The target is the probable chemoreceptor glutamine deamidase CheD, from Bacillota.

Target sequence: MAEFAVSRAPQKITTLGLGSCVGASIFDPLVKVGGMIHIMLPYSSMALKSENPAKFADTGLPLLVERLEQLGASRSRMFMKIVGGAEMFKIDGPDDRLRIGARNIEAVESICQEMSLPIVARSVGGNTGKSIVLNLEDGSVQIRMISGIIVI

Starting minibinder sequence: QKKKKNEILIKDLKESLQALKEDFNYIEYLFKSGEFKDKKQLKKLKKDFEKRKEEFKKEIEKLKKI

Predicted structure:
Amino acid sequence: MAEFAVSRAPQKITTLGLGSCVGASIFDPLVKVGGMIHIMLPYSSMALKSENPAKFADTGLPLLVERLEQLGASRSRMFMKIVGGAEMFKIDGPDDRLRIGARNIEAVESICQEMSLPIVARSVGGNTGKSIVLNLEDGSVQIRMISGIIVI
Amino acid sequence: QKKKKNEILIKDLKESLQALKEDFNYIEYLFKSGEFKDKKQLKKLKKDFEKRKEEFKKEIEKLKKI
């Protein structure tokens, strides 16, 4: 379910059906090494039991960076793009804790700031599902939605 | 050309259905963890989920028959 992948040019990495989950890409443009993670929950403190650390923003993003470094990527050259974090259901009442997409976006933003990992493009929020393809030749992220296709 | 267009639309609908399923699973996770305790709202959300899931499935079937 929650997974990440790393690779290098000329490969592409695909993640499908992002709702409230955030698909985060990281790319080093000099060596053309990058990866993608499908973040489902904002913080590992929310775990009900021992779970895959890639599922959470706070544990998954450092793991992805570590794996990219092992492939030769440099922390100083890496940048991120994020997609998803939609609200697929309308939640009654004022309690923003139930707005899972927004919580995931906020967590990714906070963790990336702490890691000094710049987010250079975003397609987040809304109420529709998104699927993405990371192209490791140039770091572009193609986003497919029921309404059409964009590239960031 | 028409069959290829329908295959793309079916793919988009299936991926939208996947996104809906993942979000409902997350809502159930919040209920199980105690962050979401309103059983009546959970029931309403489940009813909405099942209705929308069925609508996606029907639209996919319709496109397959064209």
């Amino acid at each position: 379910m929650a997974e990440f992948a790393v690779s290098r040019a000329p490969q592409k990495i695909t993640t499908l059906g992002l709702g409230s989950c955030v698909g985060a890409s990281i790319f080093d443009p000099l060596v053309k090494v990058g990866g993608m993670i499908h973040i489902m929950l904002p913080y590992s403190s929310m775990a009900l039991k021992s779970e895959n650390p890639a599922k959470f923003a706070d544990t998954g993003l450092p793991l992805l960076v570590e794996r990219l470094e092992q492939l030769g990527a440099s922390r100083s050259r890496m940048f991120m793009k994020i997609v998803g974090g939609a609200e697929m259901f309308k939640i009654d009442g004022p309690d923003d804790r139930l707005r899972i997409g927004a919580r995931n976006i906020e967590a990714v933003e906070s963790i990336c700031q702490e890691m000094s990992l710049p987010i250079v493009a975003r397609s987040v929020g809304g109420n529709t599902g998104k699927s993405i393809v990371l192209n490791l030749e140039d770091g572009s992220v193609q986003i497919r939605m029921i309404s059409g296709i964009i590239v960031i | 050309q028409k069959k290829k267009k329908n295959e793309i639309l079916i793919k988009d609908l299936k991926e939208s259905l996947q996104a809906l399923k993942e979000d409902f699973n997350y809502i159930e996770y919040l209920f199980k963890s105690g962050e979401f305790k309103d059983k009546k709202q959970l029931k309403k959300l489940k009813k909405d989920f099942e209705k929308r899931k069925e609508e996606f499935k029907k639209e996919i079937e319709k496109l397959k028959k064209i």

Nothing here is measured in the laboratory; all structures and effects on binding are computed predictions.

Problem: Binder Ala19, in the first helix, rests against target Gly17. How does predicted affinity change with lysine in place of Ala19?

Solution: Predicted affinity falls, so the starting design remains the reference, the best design so far. The lysine reaches target Cys21, but the binder shifts, and its Glu15 loses its bonds to target Ser131 and Arg144. A long side chain probably crowds this close approach.

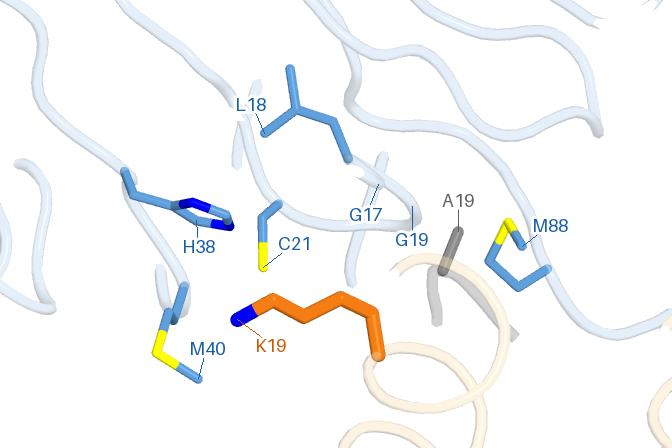
Lysine (orange) in place of binder Ala19 (gray), with target residues including Gly17, Cys21 and Met88 in blue. Only one of the repeated predictions is pictured each time, with dashes for its possible hydrogen bonds; the description keeps to bonds found in a majority of the models.

Problem: Binder Lys32 touches target Leu48. How does valine in place of Lys32 affect the computed thermodynamic favourability of binding?

Solution: It is essentially unaffected in the prediction, and the mutation is not kept. Valine also meets target Leu48, suggesting that this contact needs only some hydrocarbon surface, which either residue supplies.

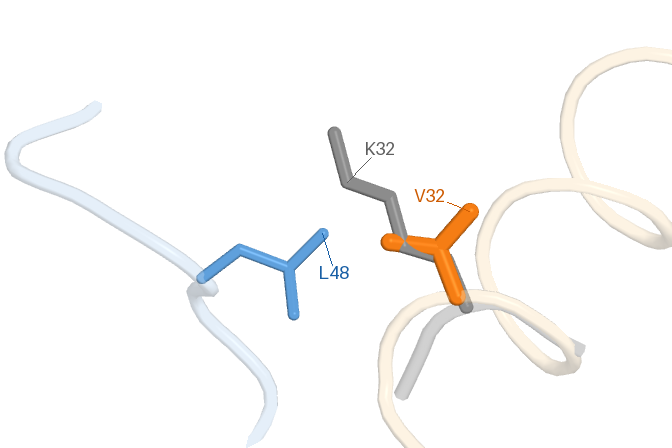
Valine in place of binder Lys32, beside target Leu48.

Problem: Binder Phe24 lies against target Phe89. Would a mutant with isoleucine in place of Phe24 be expected to bind better or worse than the reference?

Solution: Worse, by prediction. Isoleucine still touches target Phe89, but neighbouring binder Ile27 no longer does. A broad aromatic ring may enclose the target's ring better than a smaller, branched side chain can.

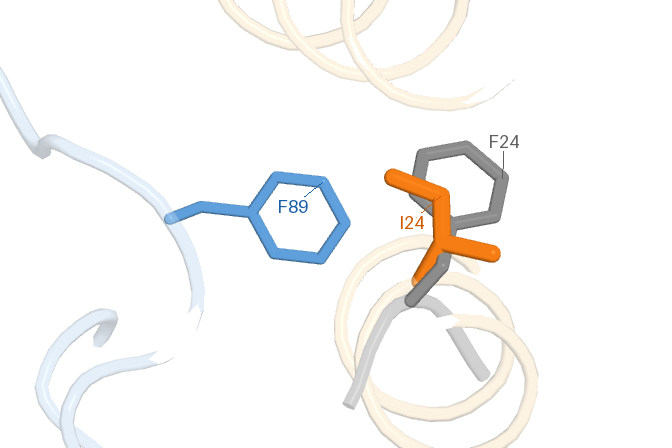
Isoleucine in place of binder Phe24, beside target Phe89.

Problem: Binder Glu15 touches target Leu16, hydrogen-bonds to target Ser131 and forms a salt bridge with target Arg144. What happens to predicted affinity with lysine in place of Glu15?

Solution: Predicted affinity drops. Lysine keeps the contact with target Leu16 but loses the hydrogen bond and salt bridge. Its positive charge is probably also unwelcome near the target's arginine.

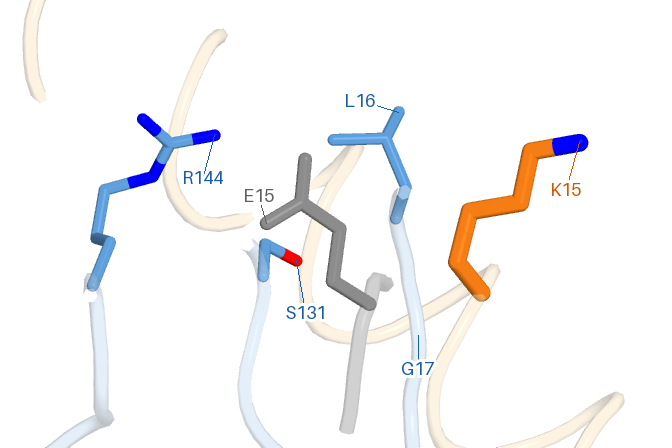
Lysine in place of binder Glu15, with target Leu16, Ser131 and Arg144.

Problem: Binder Glu15 bonds to target Ser131 and Arg144, binder Gln18 grazes target Gly17, and binder Phe24 meets target Phe89. How does the modelled favourability of binding respond to histidine in place of Glu15, valine in place of Gln18 and tyrosine in place of Phe24?

Solution: Modelled favourability goes down. Histidine touches target Leu16 without the glutamate's polar bonds, valine makes no lasting contact, and tyrosine stays against target Phe89. The lost bonds are a plausible cause, though no single mutation can be blamed.

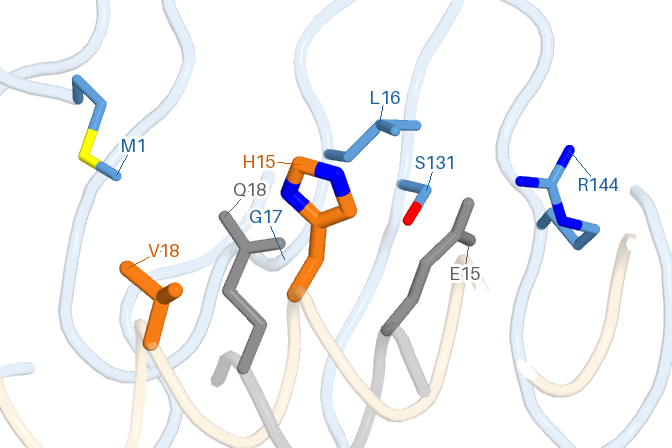
Histidine and valine in place of binder Glu15 and Gln18, with target Leu16, Gly17, Ser131 and Arg144.

Problem: Binder Gln18 and Ala19 sit by target Gly17, while Phe36, in the binder's loop, contacts target Leu98. Would arginine in place of Gln18, methionine in place of Ala19 and glutamine in place of Phe36 make predicted binding better or worse?

Solution: Predicted binding is worse than the reference's. Arginine finds no stable partner, methionine spans target Gly17 and Cys21, and glutamine keeps target Leu98 while hydrogen-bonding to target Asp95. Binder Glu15 loses its polar bonds, as it does with lysine at position 19. That parallel points to bulk at 19, although the mutations are not separated.

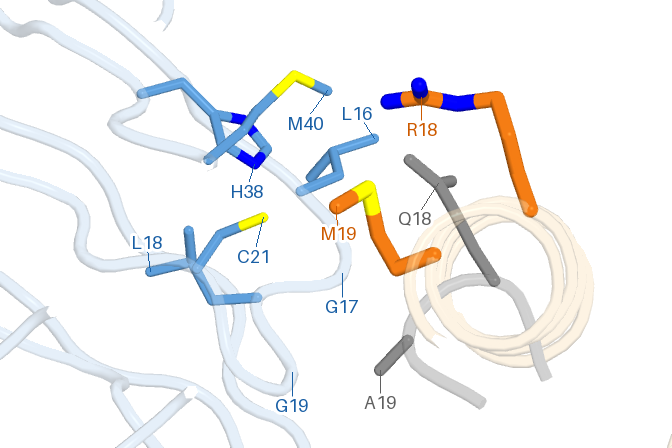
Methionine and arginine in place of binder Ala19 and Gln18, with target Leu16, Gly17 and Cys21.

Problem: Binder Glu15 engages target Leu16, Ser131 and Arg144. What change in predicted affinity results from serine in place of Glu15?

Solution: Predicted affinity holds steady, and the reference stands. Serine gives up the salt bridge but keeps the hydrogen bond to target Ser131. Since lysine and histidine both lack that bond, it may matter more than the negative charge.

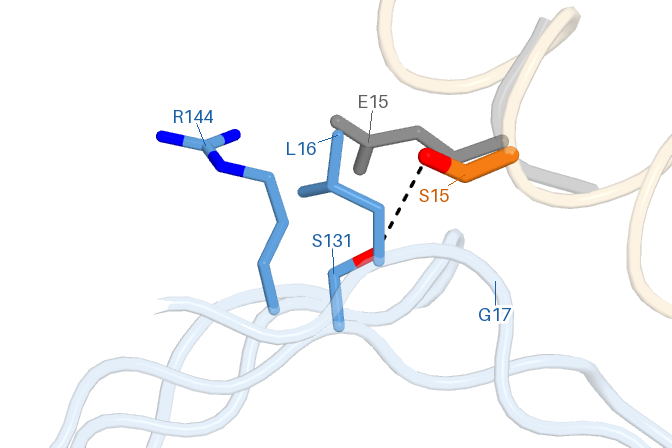
Serine in place of binder Glu15, with target Leu16, Ser131 and Arg144.

Problem: Phe49, in the binder's second helix, contacts target Phe89. How is the computed favourability of binding affected by valine in place of Phe49?

Solution: Computed favourability declines. Valine still reaches target Phe89, but binder Asp23 loses touch with that ring, and binder Ala19 with target Gly17. The larger phenylalanine probably supports the surrounding fit.

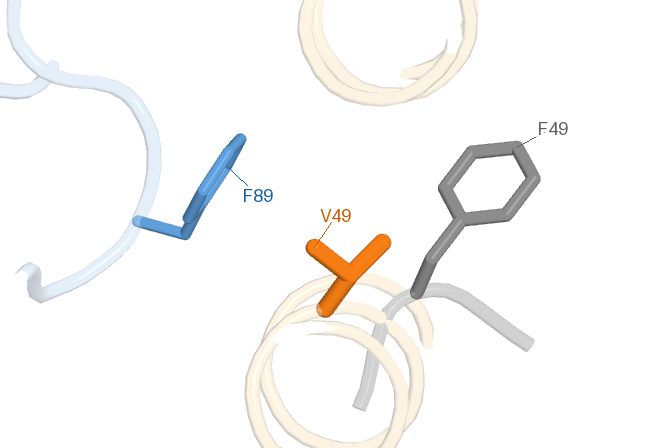
Valine in place of binder Phe49, beside target Phe89.

Problem: Binder Arg52, also in the second helix, hydrogen-bonds to the backbone of target Met88. Is a mutant with isoleucine in place of Arg52 expected to bind better or worse than the reference?

Solution: Far worse, by prediction. The mutant cannot be placed reliably on the target, so its contacts are unknown. Isoleucine's side chain cannot donate a hydrogen bond, which suggests that an important anchor is lost.

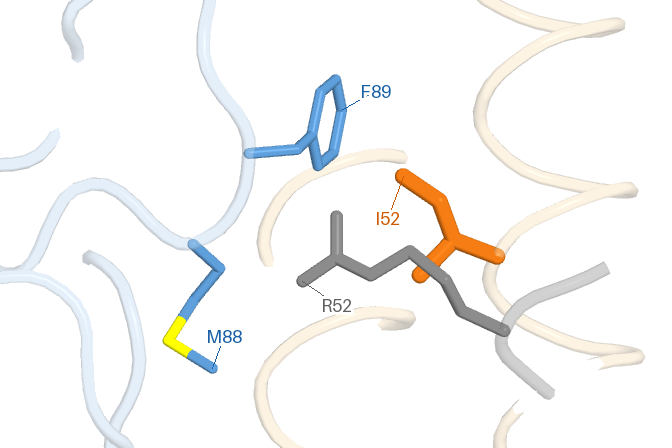
Isoleucine in place of binder Arg52, with target Met88 and Phe89.

Problem: Binder Tyr26, in the first helix, leans on target Leu41 and Ile100. How does predicted affinity change with isoleucine in place of Tyr26?

Solution: Predicted affinity rises sharply, and this mutant becomes the reference. Isoleucine keeps target Ile100 and trades target Leu41 for Met40, while binder Glu22 gains contact with target Cys21 and Met40. A compact, nonpolar side chain probably lets the helix settle more snugly into this hydrophobic patch.

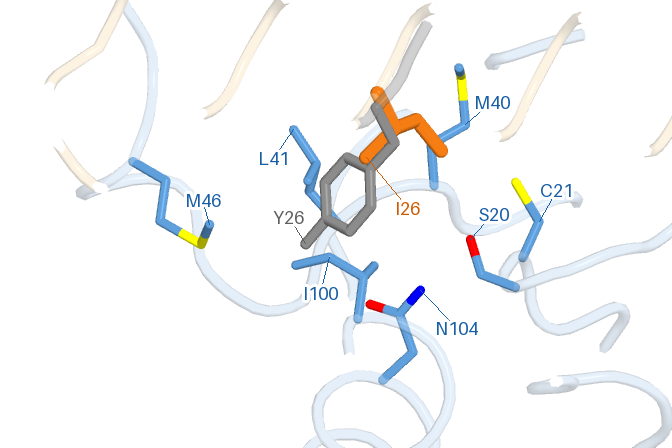
Isoleucine in place of binder Tyr26, with target Met40, Leu41 and Ile100.

Problem: Binder Lys11 lies against the similarly charged target Arg144, while binder Asp12 and Glu35 form salt bridges with target Arg144 and Arg103, respectively. What happens to the modelled favourability of binding with methionine in place of Lys11, leucine in place of Asp12 and tyrosine in place of Glu35?

Solution: Modelled favourability goes up, and all three mutations join Ile26 in the reference. Methionine touches target Arg144, leucine covers target Arg144, Met145 and Ile146, and tyrosine meets target Met46 and Arg97. Relieved repulsion and added nonpolar contact may outweigh the lost salt bridges, but the credit cannot be divided.

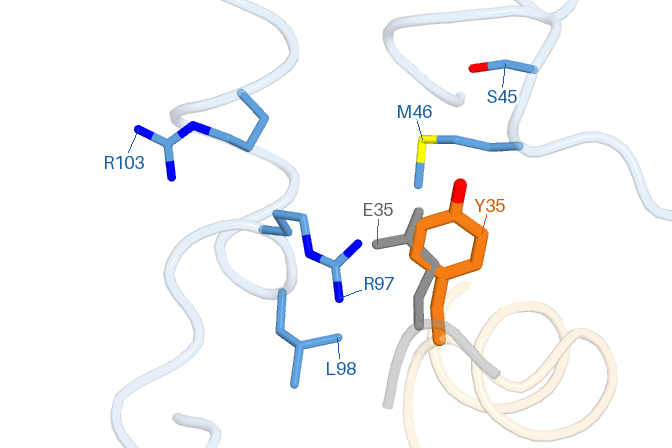
Tyrosine in place of binder Glu35, with target Met46, Arg97 and Arg103.

Problem: Binder Leu45, in the second helix, touches target Phe89. Would phenylalanine in place of Leu45 give better or worse predicted binding than the reference?

Solution: Neither; the prediction is about the same, and leucine stays. Phenylalanine reaches target Ile91 as well as Phe89, but binder Ile26 loses touch with target Ile100. Gains and losses may cancel.

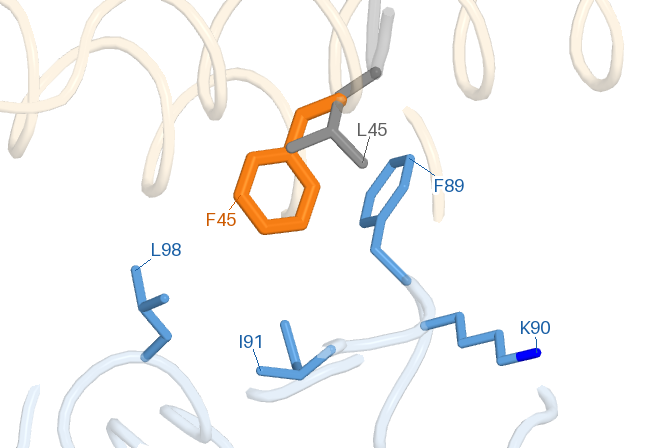
Phenylalanine in place of binder Leu45, with target Phe89 and Ile91.

Problem: Binder Gln41, in the second helix, contacts target Ile91 and Asp92 and hydrogen-bonds to the latter's backbone. How does predicted affinity respond to isoleucine in place of Gln41?

Solution: Predicted affinity stays level, and the mutation is not kept. Isoleucine merely brushes target Leu98. Either the glutamine's bond contributes little, or new hydrogen bonds from binder Tyr35 to target Arg97 and Arg103 may compensate.

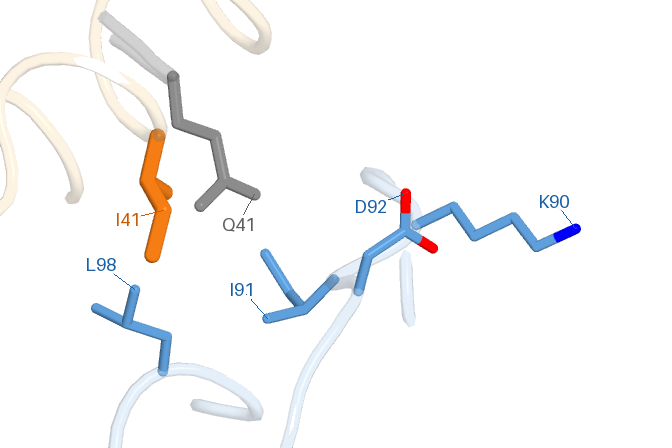
Isoleucine in place of binder Gln41, with target Ile91, Asp92 and Leu98.

Problem: Binder Gln18 now touches target Leu16 and Gly17. Binder Asp23 hydrogen-bonds to target Ser20 amid target Gly19, Met88 and Phe89, and binder Phe24 also meets that ring. How do leucine in place of Gln18, serine in place of Asp23 and tryptophan in place of Phe24 affect the computed favourability of binding?

Solution: Computed favourability is about unchanged, so the reference stands. Leucine and tryptophan keep their predecessors' partners. Serine still bonds to the backbone of target Ser20 and touches target Met88 and Phe89. Preserving these contacts may be enough, though opposing effects could be hidden.

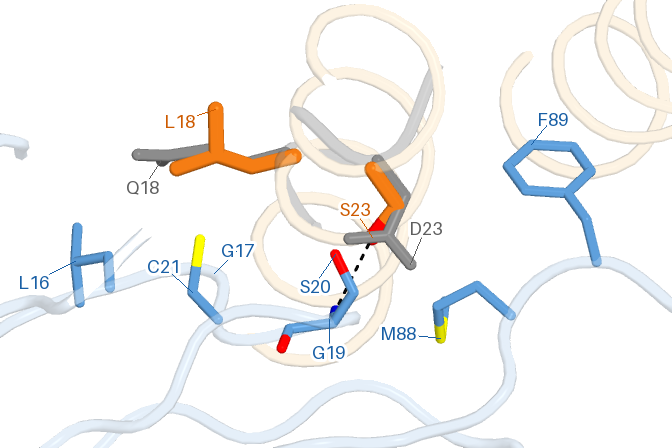
Serine and leucine in place of binder Asp23 and Gln18, with target Leu16, Ser20, Met88 and Phe89.

Problem: Binder Glu22 skims target Met1 and Gly17, binder Tyr35 contacts target Met46 and Arg97, and binder Arg52 bonds to the backbone of target Met88. Is predicted binding better or worse with asparagine in place of Glu22, glutamate in place of Tyr35 and glutamine in place of Arg52?

Solution: Neither; it is predicted to be much the same, and none is carried forward. Asparagine bonds to the backbone of target Gly17, and glutamate regains its salt bridge with target Arg103. Glutamine preserves the bond to target Met88, suggesting that position 52 needs a hydrogen-bond donor more than a charge.

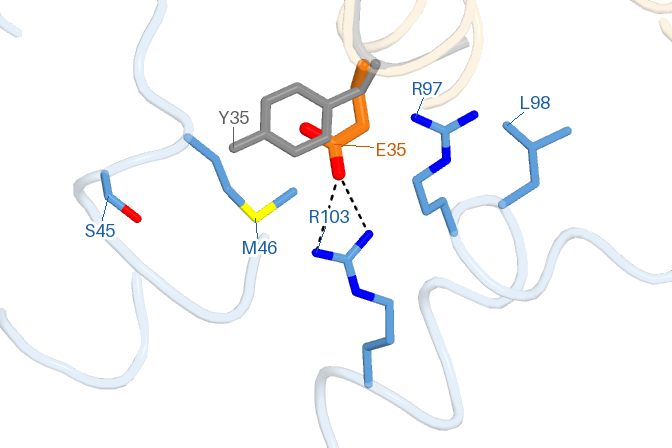
Glutamate in place of binder Tyr35, with target Met46, Arg97 and Arg103.

Problem: Binder Glu15 bonds to target Ser131 and Arg144, binder Leu20 nestles against target Met88 and Phe89, and binder Phe49 adjoins the same ring. What happens to predicted affinity with aspartate in place of Glu15, tyrosine in place of Leu20 and arginine in place of Phe49?

Solution: Predicted affinity falls steeply. Aspartate keeps the polar bonds and tyrosine keeps leucine's partners, but arginine has no consistent contact with the target. Putting a charge where a ring met target Phe89 is the likeliest cause. This fits the setback with valine at 49, although the other mutations may contribute.

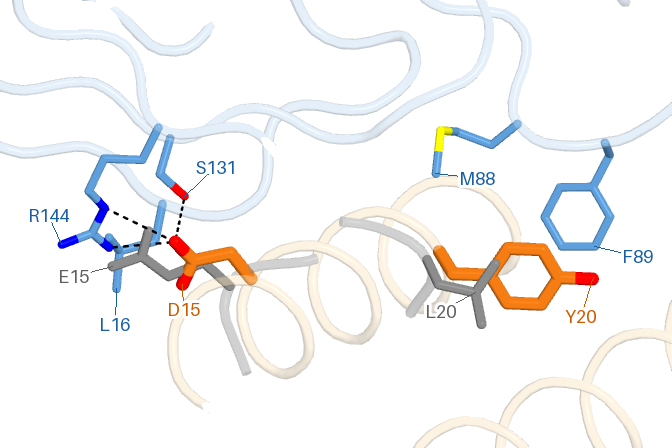
Aspartate and tyrosine in place of binder Glu15 and Leu20, with target Met88, Phe89, Ser131 and Arg144.

The best design overall carries methionine in place of Lys11, leucine in place of Asp12, isoleucine in place of Tyr26 and tyrosine in place of Glu35. It is predicted to bind far better than the starting design, with a confidently modelled interface.

Final sequence: QKKKKNEILIMLLKESLQALKEDFNIIEYLFKSGYFKDKKQLKKLKKDFEKRKEEFKKEIEKLKKI

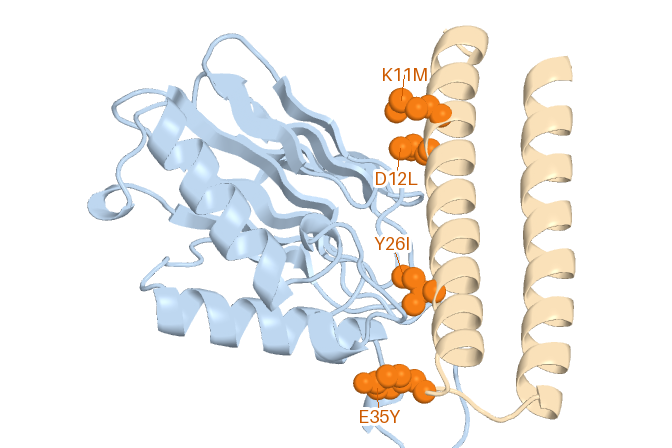
The final complex, with the target pale blue, the binder pale orange and side chains that differ from the start as orange spheres.

The predictions favour a binder that surrounds target Phe89 with hydrophobic side chains, here Leu20, Phe24, Ile27, Leu45 and Phe49, preferably with aromatic rings at 24 and 49. The clearest gain comes from compact isoleucine at binder position 26, facing target Met40 and Ile100. Nonpolar residues at binder positions 11 and 12 also appear to suit the surface around target Arg144, though that evidence comes from combined mutations.

The favoured polar links are hydrogen bonds from binder position 52 (arginine or glutamine) to the backbone of target Met88, from position 15 (glutamate or serine) to target Ser131, and probably from position 23 (aspartate or serine) to target Ser20. Binder positions 32, 35, 41 and 45 seem more forgiving. The predictions argue against long side chains at 19, positive charge at 15 and probably 49, smaller branched residues at 24 or 49, and a nonpolar residue at 52.